# Antibody swaps against Gene Transfer Agent ORFG07

The target is Gene Transfer Agent (GTA) ORFG07, from Alphaproteobacteria.

Target sequence: MAEYDIGDLRTRAAIETSTSTDDGGGGRAVVWTKLADIWAYVRATTGSEGFVHDRLSGSVSHEIVMRHRADVTPGMRITAGTRVFEIRAVFDPDGRRRWTRCLAQERDL

Starting antibody Fv, with heavy chain (HC) and light chain (LC) each numbered sequentially: VH: QVQLVQSGAEVKKPGASVKVSCKASGYTFTDYYMHWVRQAPGQGLEWVGWIDPDDGKTFYAQKFRGRVTMTRDTSISTAYMELSRLRSDDTAVYYCARVFEPGSPDVFDYWGRGTLVTVSS VL: QAVLTQPPSVSGAPGQRVTISCTGSSSLNLGEYFVHWYQQLPGTAPKLLIYGDDDRPSGVPDRFSGSKSGTSASLAITGLQAEDEADYYCQSNENGPRIAVFGGGTQLTVL

Predicted starting complex, target first:
């Protein structure tokens, strides 16, 4: 249904990836590093979309679309200004390697 | 190696049309938007528009709508820009420019050498 | 109508530092957009110098740097060399990345 072009990608964002390191006290510290700056389309999921993803509904708040890239996986996050979106699922919506669609949960700071 | 090889210089009269080509090599042509940017002698850079080579979708700067047509031939990895109803102030070097990465469609990292189009009355 | 304003010219002596500013019109909030910089040597195509406000592509020396504060962006060149004599353009966008907008360009002279 929805057909994207680059003008729909109006949110300035960054993709971040994490690593875990020992914190010296028996726990793990997580360090986030920037993978890339991107333009993204960011849309809050509708109530009906939330209900469709029953087991994910409490863990998905937004759809985020960007130009296709193969290196985006669940467990990464997208930041836009002060907003942080943890990636839960990643799709190629038309199977043509043109777009990467993420389902994400916005995290409170 | 990414290369963008443009067609040779053109001399045209007012009212004519010109079609400039940009042959891409060294990457997957359909993965990257192609932009066209022109520069009149002694002047700055002026954006003309873009084409998505995958589906042929285009977007043109308002100044050029109705006179510019951008197309591509994916079988030979070549983008085209055609400008019609030429005027003397269309005299410029016309560049094709590839976007940096698919996720960065706003950044131009490879440029053709330019095609000089001269419109003389 | 979005406009990016650059000084028409700047100059510096070899070894010195120069900066080139890029300011968006009231309709273009550079805080919401990336700013990119291009170098154009005489008779050549533009070359990407800085992207994403402050990142350098491979092969660009670290004496070139970009920054953005508020609605204004800046290109800094340190250790100025004769071969840096060129035109410099900032570039941003409007309507997301759909529409590209170039600054008017800055001619750098090395004295």
């Amino acid at each position: 249904m929805a057909e994207y072009d680059i003008g729909d990608l109006r949110t300035r964002a960054a993709i971040e990836t994490s690593t875990s390191t020992d914190d010296g006290g028996g726990g793990r510290a997580v360090v986030w590093t920037k993978l890339a700056d991107i333009w993204a389309y960011v849309r809050a999921t509708t109530g009906s979309e939330g209900f469709v993803h029953d087991r994910l509904s409490g863990s998905v708040s937004h759809e985020i679309v960007m130009r296709h890239r193969a290196d985006v996986t669940p467990g990464m996050r997208i930041t836009a200004g002060t907003r942080v979106f943890e990636i839960r699922a990643v799709f190629d919506p038309d199977g043509r390697r043109r777009w990467t669609r993420c389902l994400a949960q916005e995290r409170d700071l | 190696q990414v290369q963008l090889v443009q067609s040779g210089a053109e001399v045209k009269k007012p009212g004519a049309s010109v079609k400039v080509s940009c042959k891409a090599s060294g990457y997957t042509f359909t993965d990257y938007y192609m932009h066209w940017v022109r520069q009149a002698p002694g002047q700055g850079l002026e954006w003309v528009g873009w084409i998505d080579p995958d589906d042929g979708k285009t977007f043109y700067a308002q100044k050029f709508r109705g006179r510019v047509t951008m197309t591509r031939d994916t079988s030979i990895s070549t983008a085209y820009m055609e400008l019609s109803r030429l005027r003397s102030d269309d005299t410029a070097v016309y560049y094709c420019a590839r976007v940096f990465e698919p996720g960065s469609p706003d950044v131009f990292d490879y440029w053709g050498r330019g095609t000089l189009v001269t419109v003389s009355s | 109508q979005a406009v990016l304003t650059q000084p028409p010219s700047v100059s510096g002596a070899p070894g010195q530092r120069v900066t080139i500013s890029c300011t968006g019109s009231s309709s273009l909030n550079l805080g919401e957009y990336f700013v990119h910089w291009y170098q154009q040597l005489p008779g050549t195509a533009p070359k990407l110098l800085i992207y994403g406000d402050d990142d350098r592509p491979s092969g660009v020396p670290d004496r070139f740097s970009g920054s953005k504060s508020g609605t204004s962006a800046s290109l800094a060149i340190t250790g100025l060399q004769a071969e840096d004599e060129a035109d410099y353009y900032c570039q941003s966008n409007e309507n997301g990345p759909r529409i590209a907008v170039f600054g008017g360009g800055t001619q750098l002279t090395v004295l």

Every structure and outcome here is a model's prediction, and none is an experimental measurement.

## Candidate 1

Up, down or flat: how does LC R98H affect predicted binding?

Down, sharply. In the starting design, LC Arg98 in CDR-L3 forms salt bridges with target Asp5 and Asp8 and rests on target Gly7, close to the like charge of target Arg10. With the shorter, mostly neutral histidine, no reliable pose emerges, so it is unclear whether the lost contacts or the ring itself is responsible. The starting design remains the parent, the best design so far.

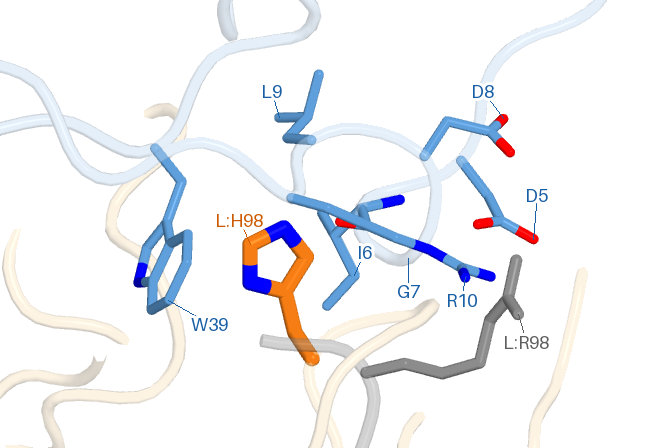
LC R98H, laid onto the parent's pose, with the old side chain gray, the new one orange and target residues including Asp5, Asp8 and Arg10 blue. Dashes in these pictures mark polar contacts in a single prediction; the text counts only contacts that most of the models share.

## Candidate 2

Does HC P102D bring about stronger predicted binding than the parent's?

Yes, stronger binding is predicted. In CDR-H3, proline only grazes target Arg67 and His68, and aspartate only grazes target Arg69. Elsewhere, target Arg67 gains a backbone hydrogen bond with HC Asp31 and a salt bridge with HC Glu101, while HC Pro105 leaves target Ile6 and LC Gly31 loses its hydrogen bond to target Arg12. The benefit may be indirect, from a more flexible, acidic loop settling beside a basic patch. The swap is kept.

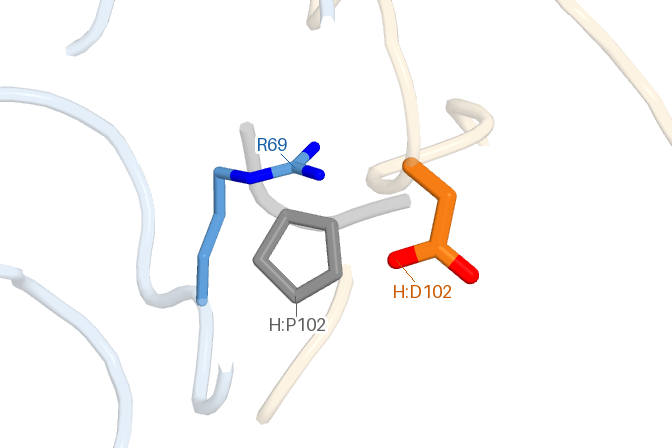
HC P102D beside target Arg69, with the old binder laid onto the new pose.

## Candidate 3

Would the binder be expected to bind better or worse after HC D31Q, P105L and D106E?

Worse, apparently. The antibody adopts a different pose. Position 31 in CDR-H1 trades its backbone hydrogen bond to target Arg67 for packing against target Trp39, and position 105 in CDR-H3 moves from that tryptophan to that arginine. HC Asp106 hydrogen-bonds to target Trp39, whereas glutamate finds no steady partner. No single swap can be blamed, and none is kept.

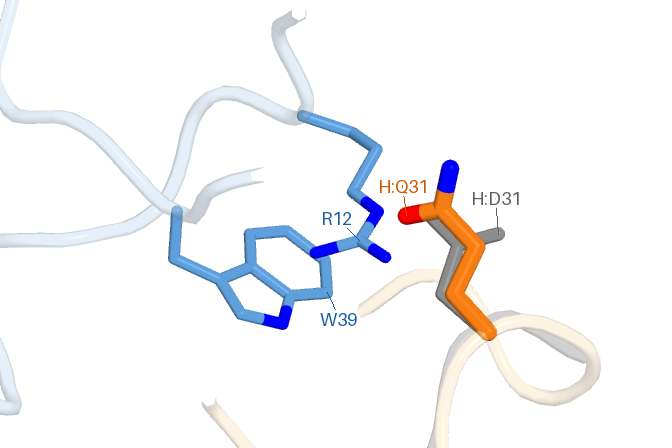
HC D31Q with target Arg12 and Trp39, the old binder laid onto the new pose.

## Candidate 4

Is predicted binding preserved in the variant with HC D52Y and D109M?

Preserved and improved. In CDR-H2, Asp52 forms a salt bridge with target Arg98. Tyrosine instead lies against that arginine and hydrogen-bonds to target Arg67. HC Pro105 regains target Ile6, though HC Trp50, Asp54 and Glu101 lose contacts with target Asp5, Arg98 and Arg67, respectively.

Neither residue at HC 109 holds the target steadily, so tyrosine, whose ring and hydroxyl can engage separate arginines, is the likelier contributor, although it is not tested alone. Both swaps carry forward.

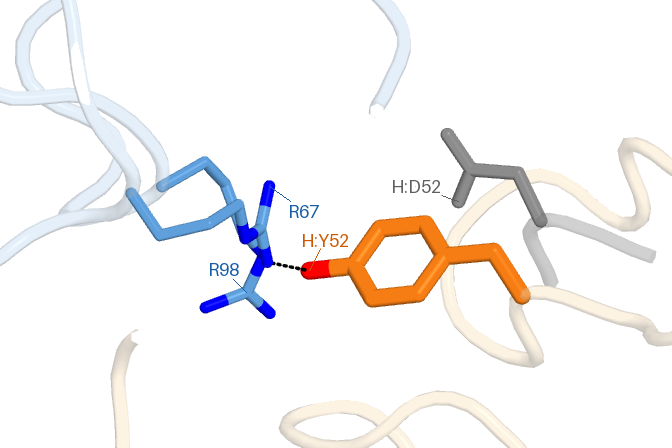
HC D52Y with target Arg67 and Arg98.

## Candidate 5

Up, down or flat: where does modelled binding go with LC Y33I and R98E?

Up. In CDR-L1, Ile33 retains the tyrosine's packing against target Trp39 and adds a backbone hydrogen bond to target Arg12. LC Glu98 still rests on target Gly7 and removes a repulsion with target Arg10, but it replaces the salt bridge to target Asp5 with a pairing of like charges. The charge reversal is therefore a trade, and the gain cannot be assigned to either swap. Both join the parent.

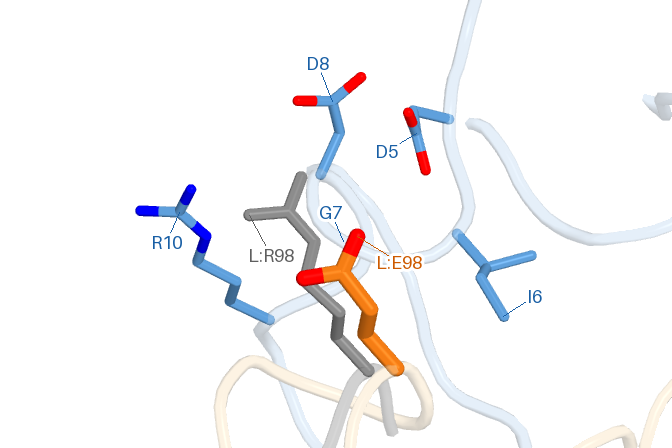
LC R98E with target Asp5, Ile6, Gly7, Asp8 and Arg10.

## Candidate 6

Do HC Y52Q and D102S bring about stronger computed binding than the parent's?

No, computed binding weakens. HC Gln52 only brushes target Arg67, giving up the tyrosine's hydrogen bond there and its packing against target Arg98. HC Ser102 gains a hydrogen bond to the backbone of target His68, which aspartate hardly reaches. Losing the ring, the negative charge or both may outweigh that new bond. The parent stands.

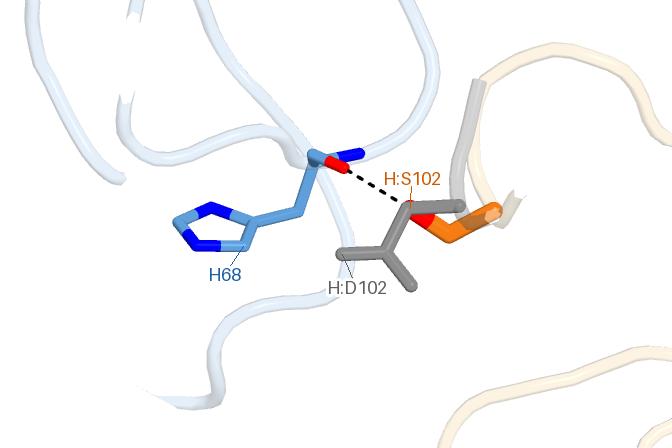
HC D102S beside target His68.

## Candidate 7

Would predicted binding be better or worse after HC P105L alone?

Worse. HC Pro105 sits against target Arg67. Leucine keeps that contact and reaches target Ile6, and HC Tyr52 also gains packing against target Arg67. These added contacts do not explain the decline. The swap is dropped.

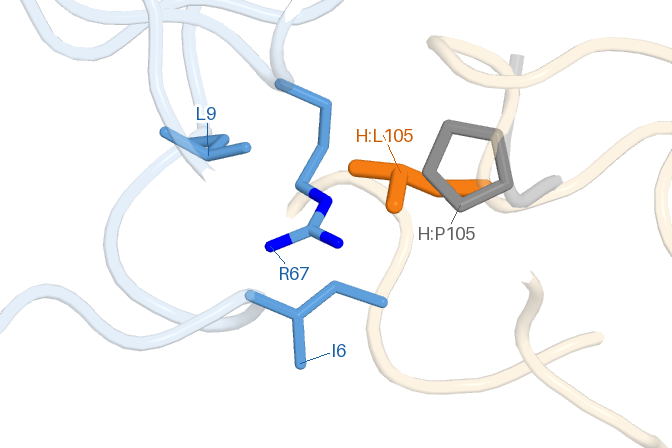
HC P105L with target Ile6, Leu9 and Arg67.

## Candidate 8

Is modelled binding preserved with HC D54I and D106S?

No, it is greatly reduced. Position 54 in CDR-H2 only skims target Arg98, before and after. HC Asp106 both packs against and hydrogen-bonds to target Trp39, while the smaller serine makes no lasting contact. Leaving that position without a partner is a plausible cost, though removing an acid near target Arg98 may also matter. Neither swap is kept.

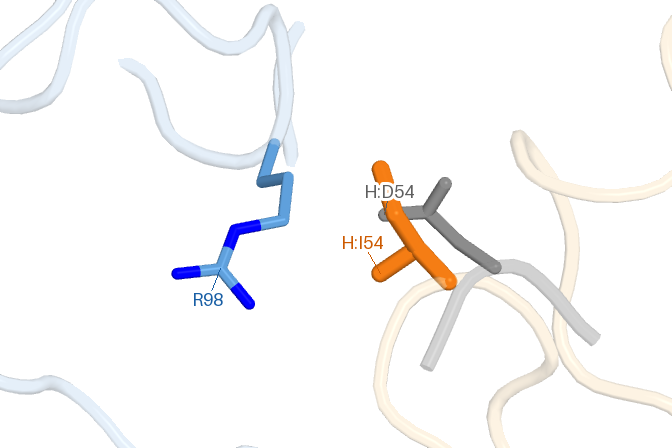
HC D54I beside target Arg98.

## Candidate 9

Up, down or flat: how do HC Y33W, HC Y52P and LC P97A affect predicted binding?

Far down. In the parent, HC Tyr33 in CDR-H1 lies against target Ile6 and Arg67, HC Tyr52 engages target Arg67 and Arg98, and LC Pro97 in CDR-L3 nestles against target Ile6, Leu9 and Trp39. The variant cannot be placed with confidence. Tryptophan may crowd its site, proline lacks tyrosine's reach and hydroxyl, and alanine offers less nonpolar surface, but these effects cannot be separated. The parent is unchanged.

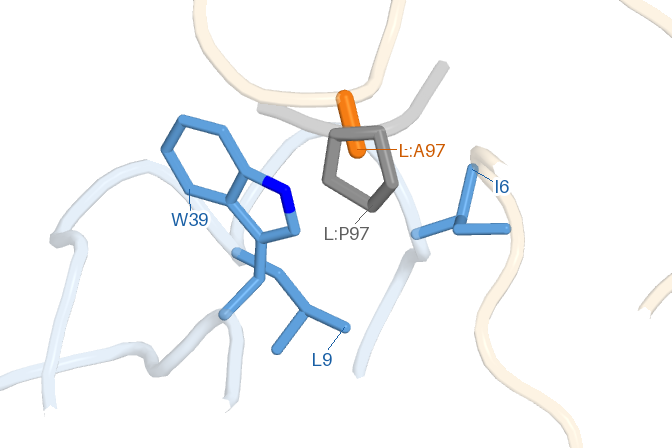
LC P97A with target Ile6, Leu9 and Trp39.

## Candidate 10

Do HC D54N, LC F34A and LC N95D give stronger predicted binding than the parent's?

No, it weakens greatly. LC Phe34 in CDR-L1 covers target Arg12, Asp37, Ile38 and Trp39, and LC Asn95 in CDR-L3 hydrogen-bonds to target Arg10. HC Asp54 has only glancing contact with target Arg98. The variant has no trustworthy pose. Removing the broad phenyl ring is a natural suspect, although both charge changes could contribute. All three swaps are discarded.

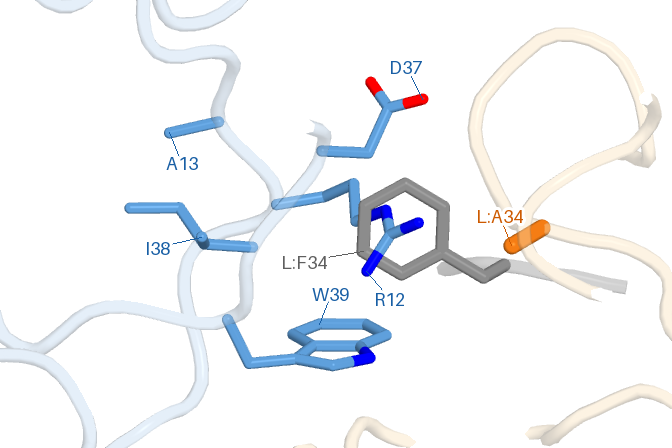
LC F34A with target Arg12, Ala13, Asp37, Ile38 and Trp39.

## Candidate 11

Would the current parent be expected to bind better or worse after HC D31Q, P105L and D106E?

Better. HC Asp31 has no steady partner, whereas glutamine makes a backbone hydrogen bond to target Arg67 and leans on target Arg97. HC 105 moves from target Arg67 to target Asp37 and Ile38. HC 106 leaves target Trp39, and the longer glutamate packs against target Ile6 and Arg67, forming a salt bridge with the latter. HC Ser104 also meets target Ile38, while HC Tyr52 loses its hydrogen bond to target Arg67.

The same swaps lower predicted binding in candidate 3, so the changes adopted since then presumably allow this arrangement. All three carry forward.

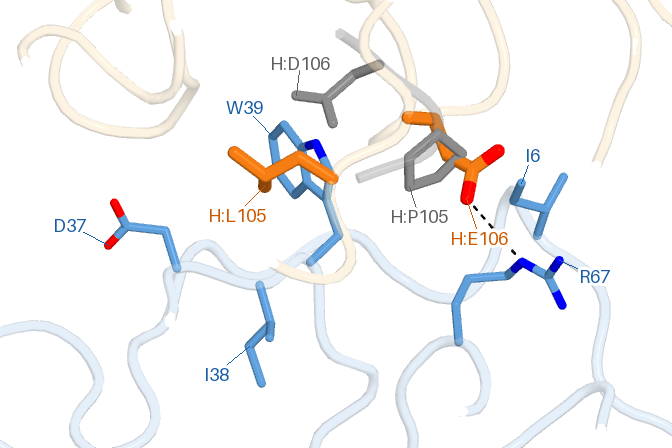
HC D106E and P105L with target Ile6, Asp37, Ile38, Trp39 and Arg67.

## Candidate 12

Is predicted binding preserved in the LC G96P variant?

No, it falls steeply. LC Gly96 in CDR-L3 only brushes target Leu9, Arg10 and Trp39, yet proline leaves the complex without a dependable pose. Such light contacts hardly explain the loss. Glycine may permit a backbone shape or close approach that positions its neighbours, LC Asn95 and Pro97. The parent keeps glycine.

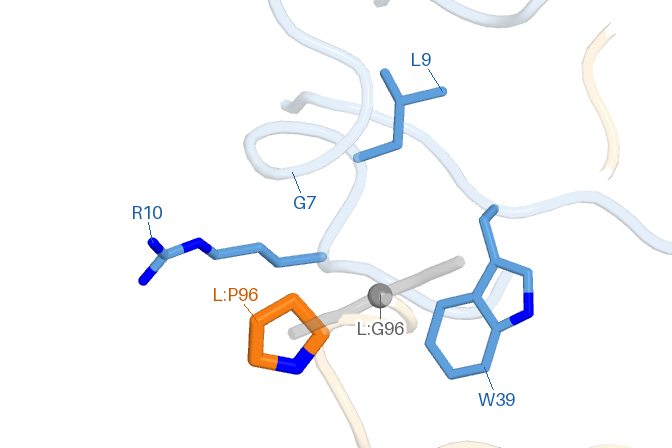
LC G96P with target Gly7, Leu9, Arg10 and Trp39.

## Candidate 13

Up, down or flat: what do LC D54G, N95T and G96N do to computed binding?

Down, by a wide margin. In the parent, LC Asp54 in CDR-L2 scarcely reaches target Lys34, LC Asn95 packs against and hydrogen-bonds to target Arg10, and LC Gly96 skims the surface beside it. No convincing pose is found for the variant. As in candidate 12, replacing the glycine may disturb CDR-L3, though the other swaps could share the blame. None is kept.

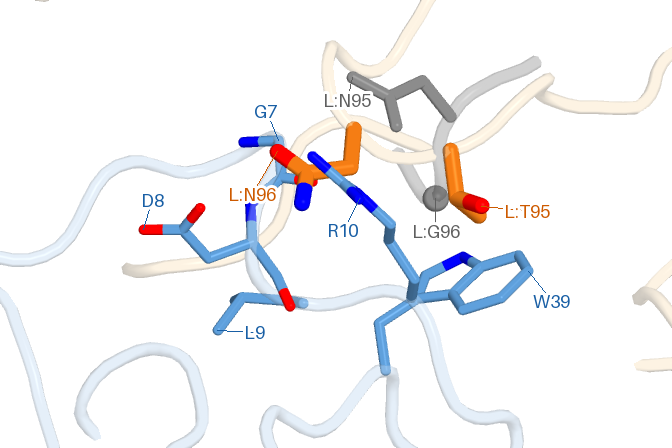
LC N95T and G96N, laid onto the parent's pose, near target Leu9, Arg10 and Trp39.

## Candidate 14

Do HC Q31D and LC E98R bring about stronger modelled binding than the parent's?

No, it becomes much weaker. Both swaps restore starting residues, replacing HC Gln31, which engages target Arg67 and Arg97, and LC Glu98, which now rests on target Ile6 and Gly7. The variant's placement is too uncertain to show new contacts. The remodelled interface seems no longer to accommodate one or both original residues. The parent stays.

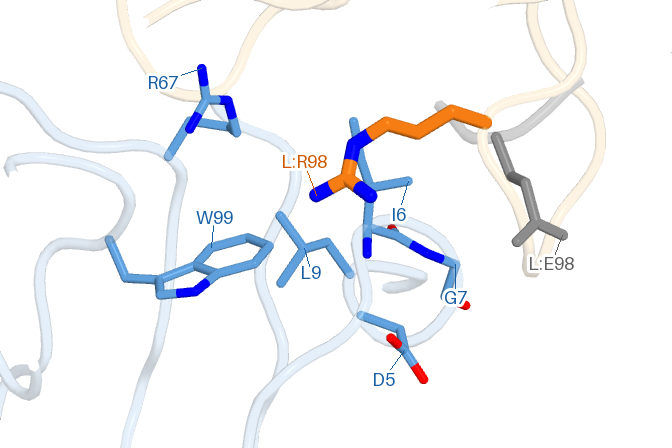
LC E98R, laid onto the parent's pose, near target Asp5, Ile6, Gly7 and Arg67.

## Candidate 15

Would predicted binding be better or worse after LC P97Y?

Much worse. LC Pro97 fits against the nonpolar cluster of target Ile6, Leu9 and Trp39, and tyrosine yields no reliable pose. Proline's compact ring and fixed backbone may both matter, a reading that also fits the alanine in candidate 9. The swap is rejected.

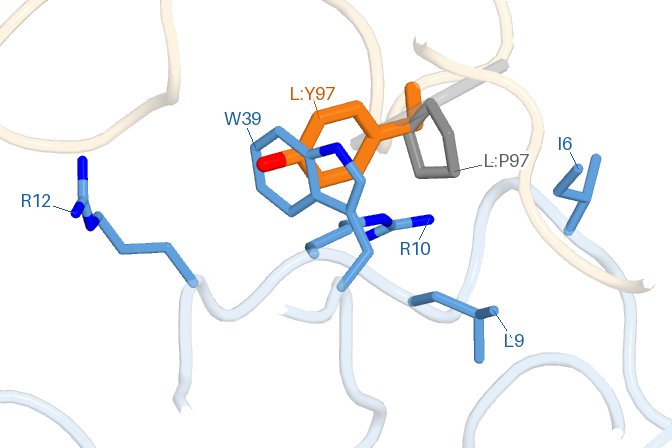
LC P97Y, laid onto the parent's pose, near target Ile6, Leu9 and Trp39.

## The resulting design

Candidate 11 is the best overall and is predicted to bind far better than the start, with a confidently modelled interface. It carries HC D31Q, D52Y, P102D, P105L, D106E and D109M, plus LC Y33I and R98E.

Final sequence: VH: QVQLVQSGAEVKKPGASVKVSCKASGYTFTQYYMHWVRQAPGQGLEWVGWIYPDDGKTFYAQKFRGRVTMTRDTSISTAYMELSRLRSDDTAVYYCARVFEDGSLEVFMYWGRGTLVTVSS VL: QAVLTQPPSVSGAPGQRVTISCTGSSSLNLGEIFVHWYQQLPGTAPKLLIYGDDDRPSGVPDRFSGSKSGTSASLAITGLQAEDEADYYCQSNENGPEIAVFGGGTQLTVL

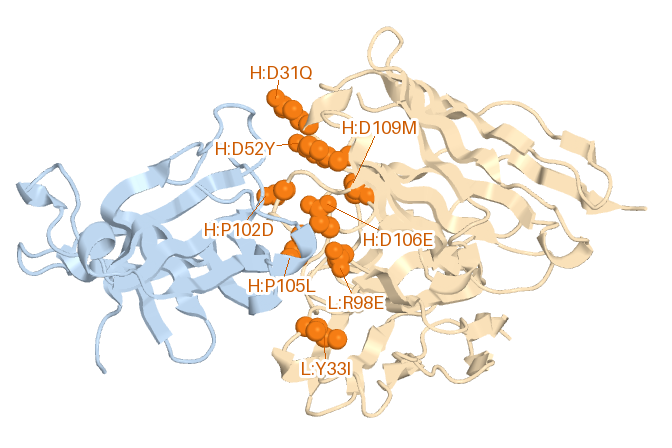
The whole final complex, with the target pale blue, the binder pale orange and side chains that differ from the start as orange spheres.

## What this target wants from a binder

The predictions favor close nonpolar packing around target Ile6, Leu9 and Trp39. Compact LC Pro97, aliphatic LC Ile33 and the aromatic rings of LC Phe34, HC Tyr33 and HC Trp50 supply it. Alongside, the favored CDR-L3 has Asn95 hydrogen-bonding to target Arg10, glycine at 96 and, in the final setting, glutamate at 98.

Around that patch, they favor acids facing basic residues: HC Glu106 with target Arg67, HC Asp102 with target Arg69, HC Asp54 and Asp55 with target Arg98, and LC Asp53 with target Arg12. HC Tyr52 and Gln31 add packing against target Arg98 and Arg97, respectively.

They disfavor replacing LC Gly96 or Pro97, and combinations that strip the ring from LC 34 or HC 52 or leave HC 106 without a partner. Context also matters: HC Leu105 is unfavorable alone yet belongs to the best design, so each swap needs judging in the parent that will carry it.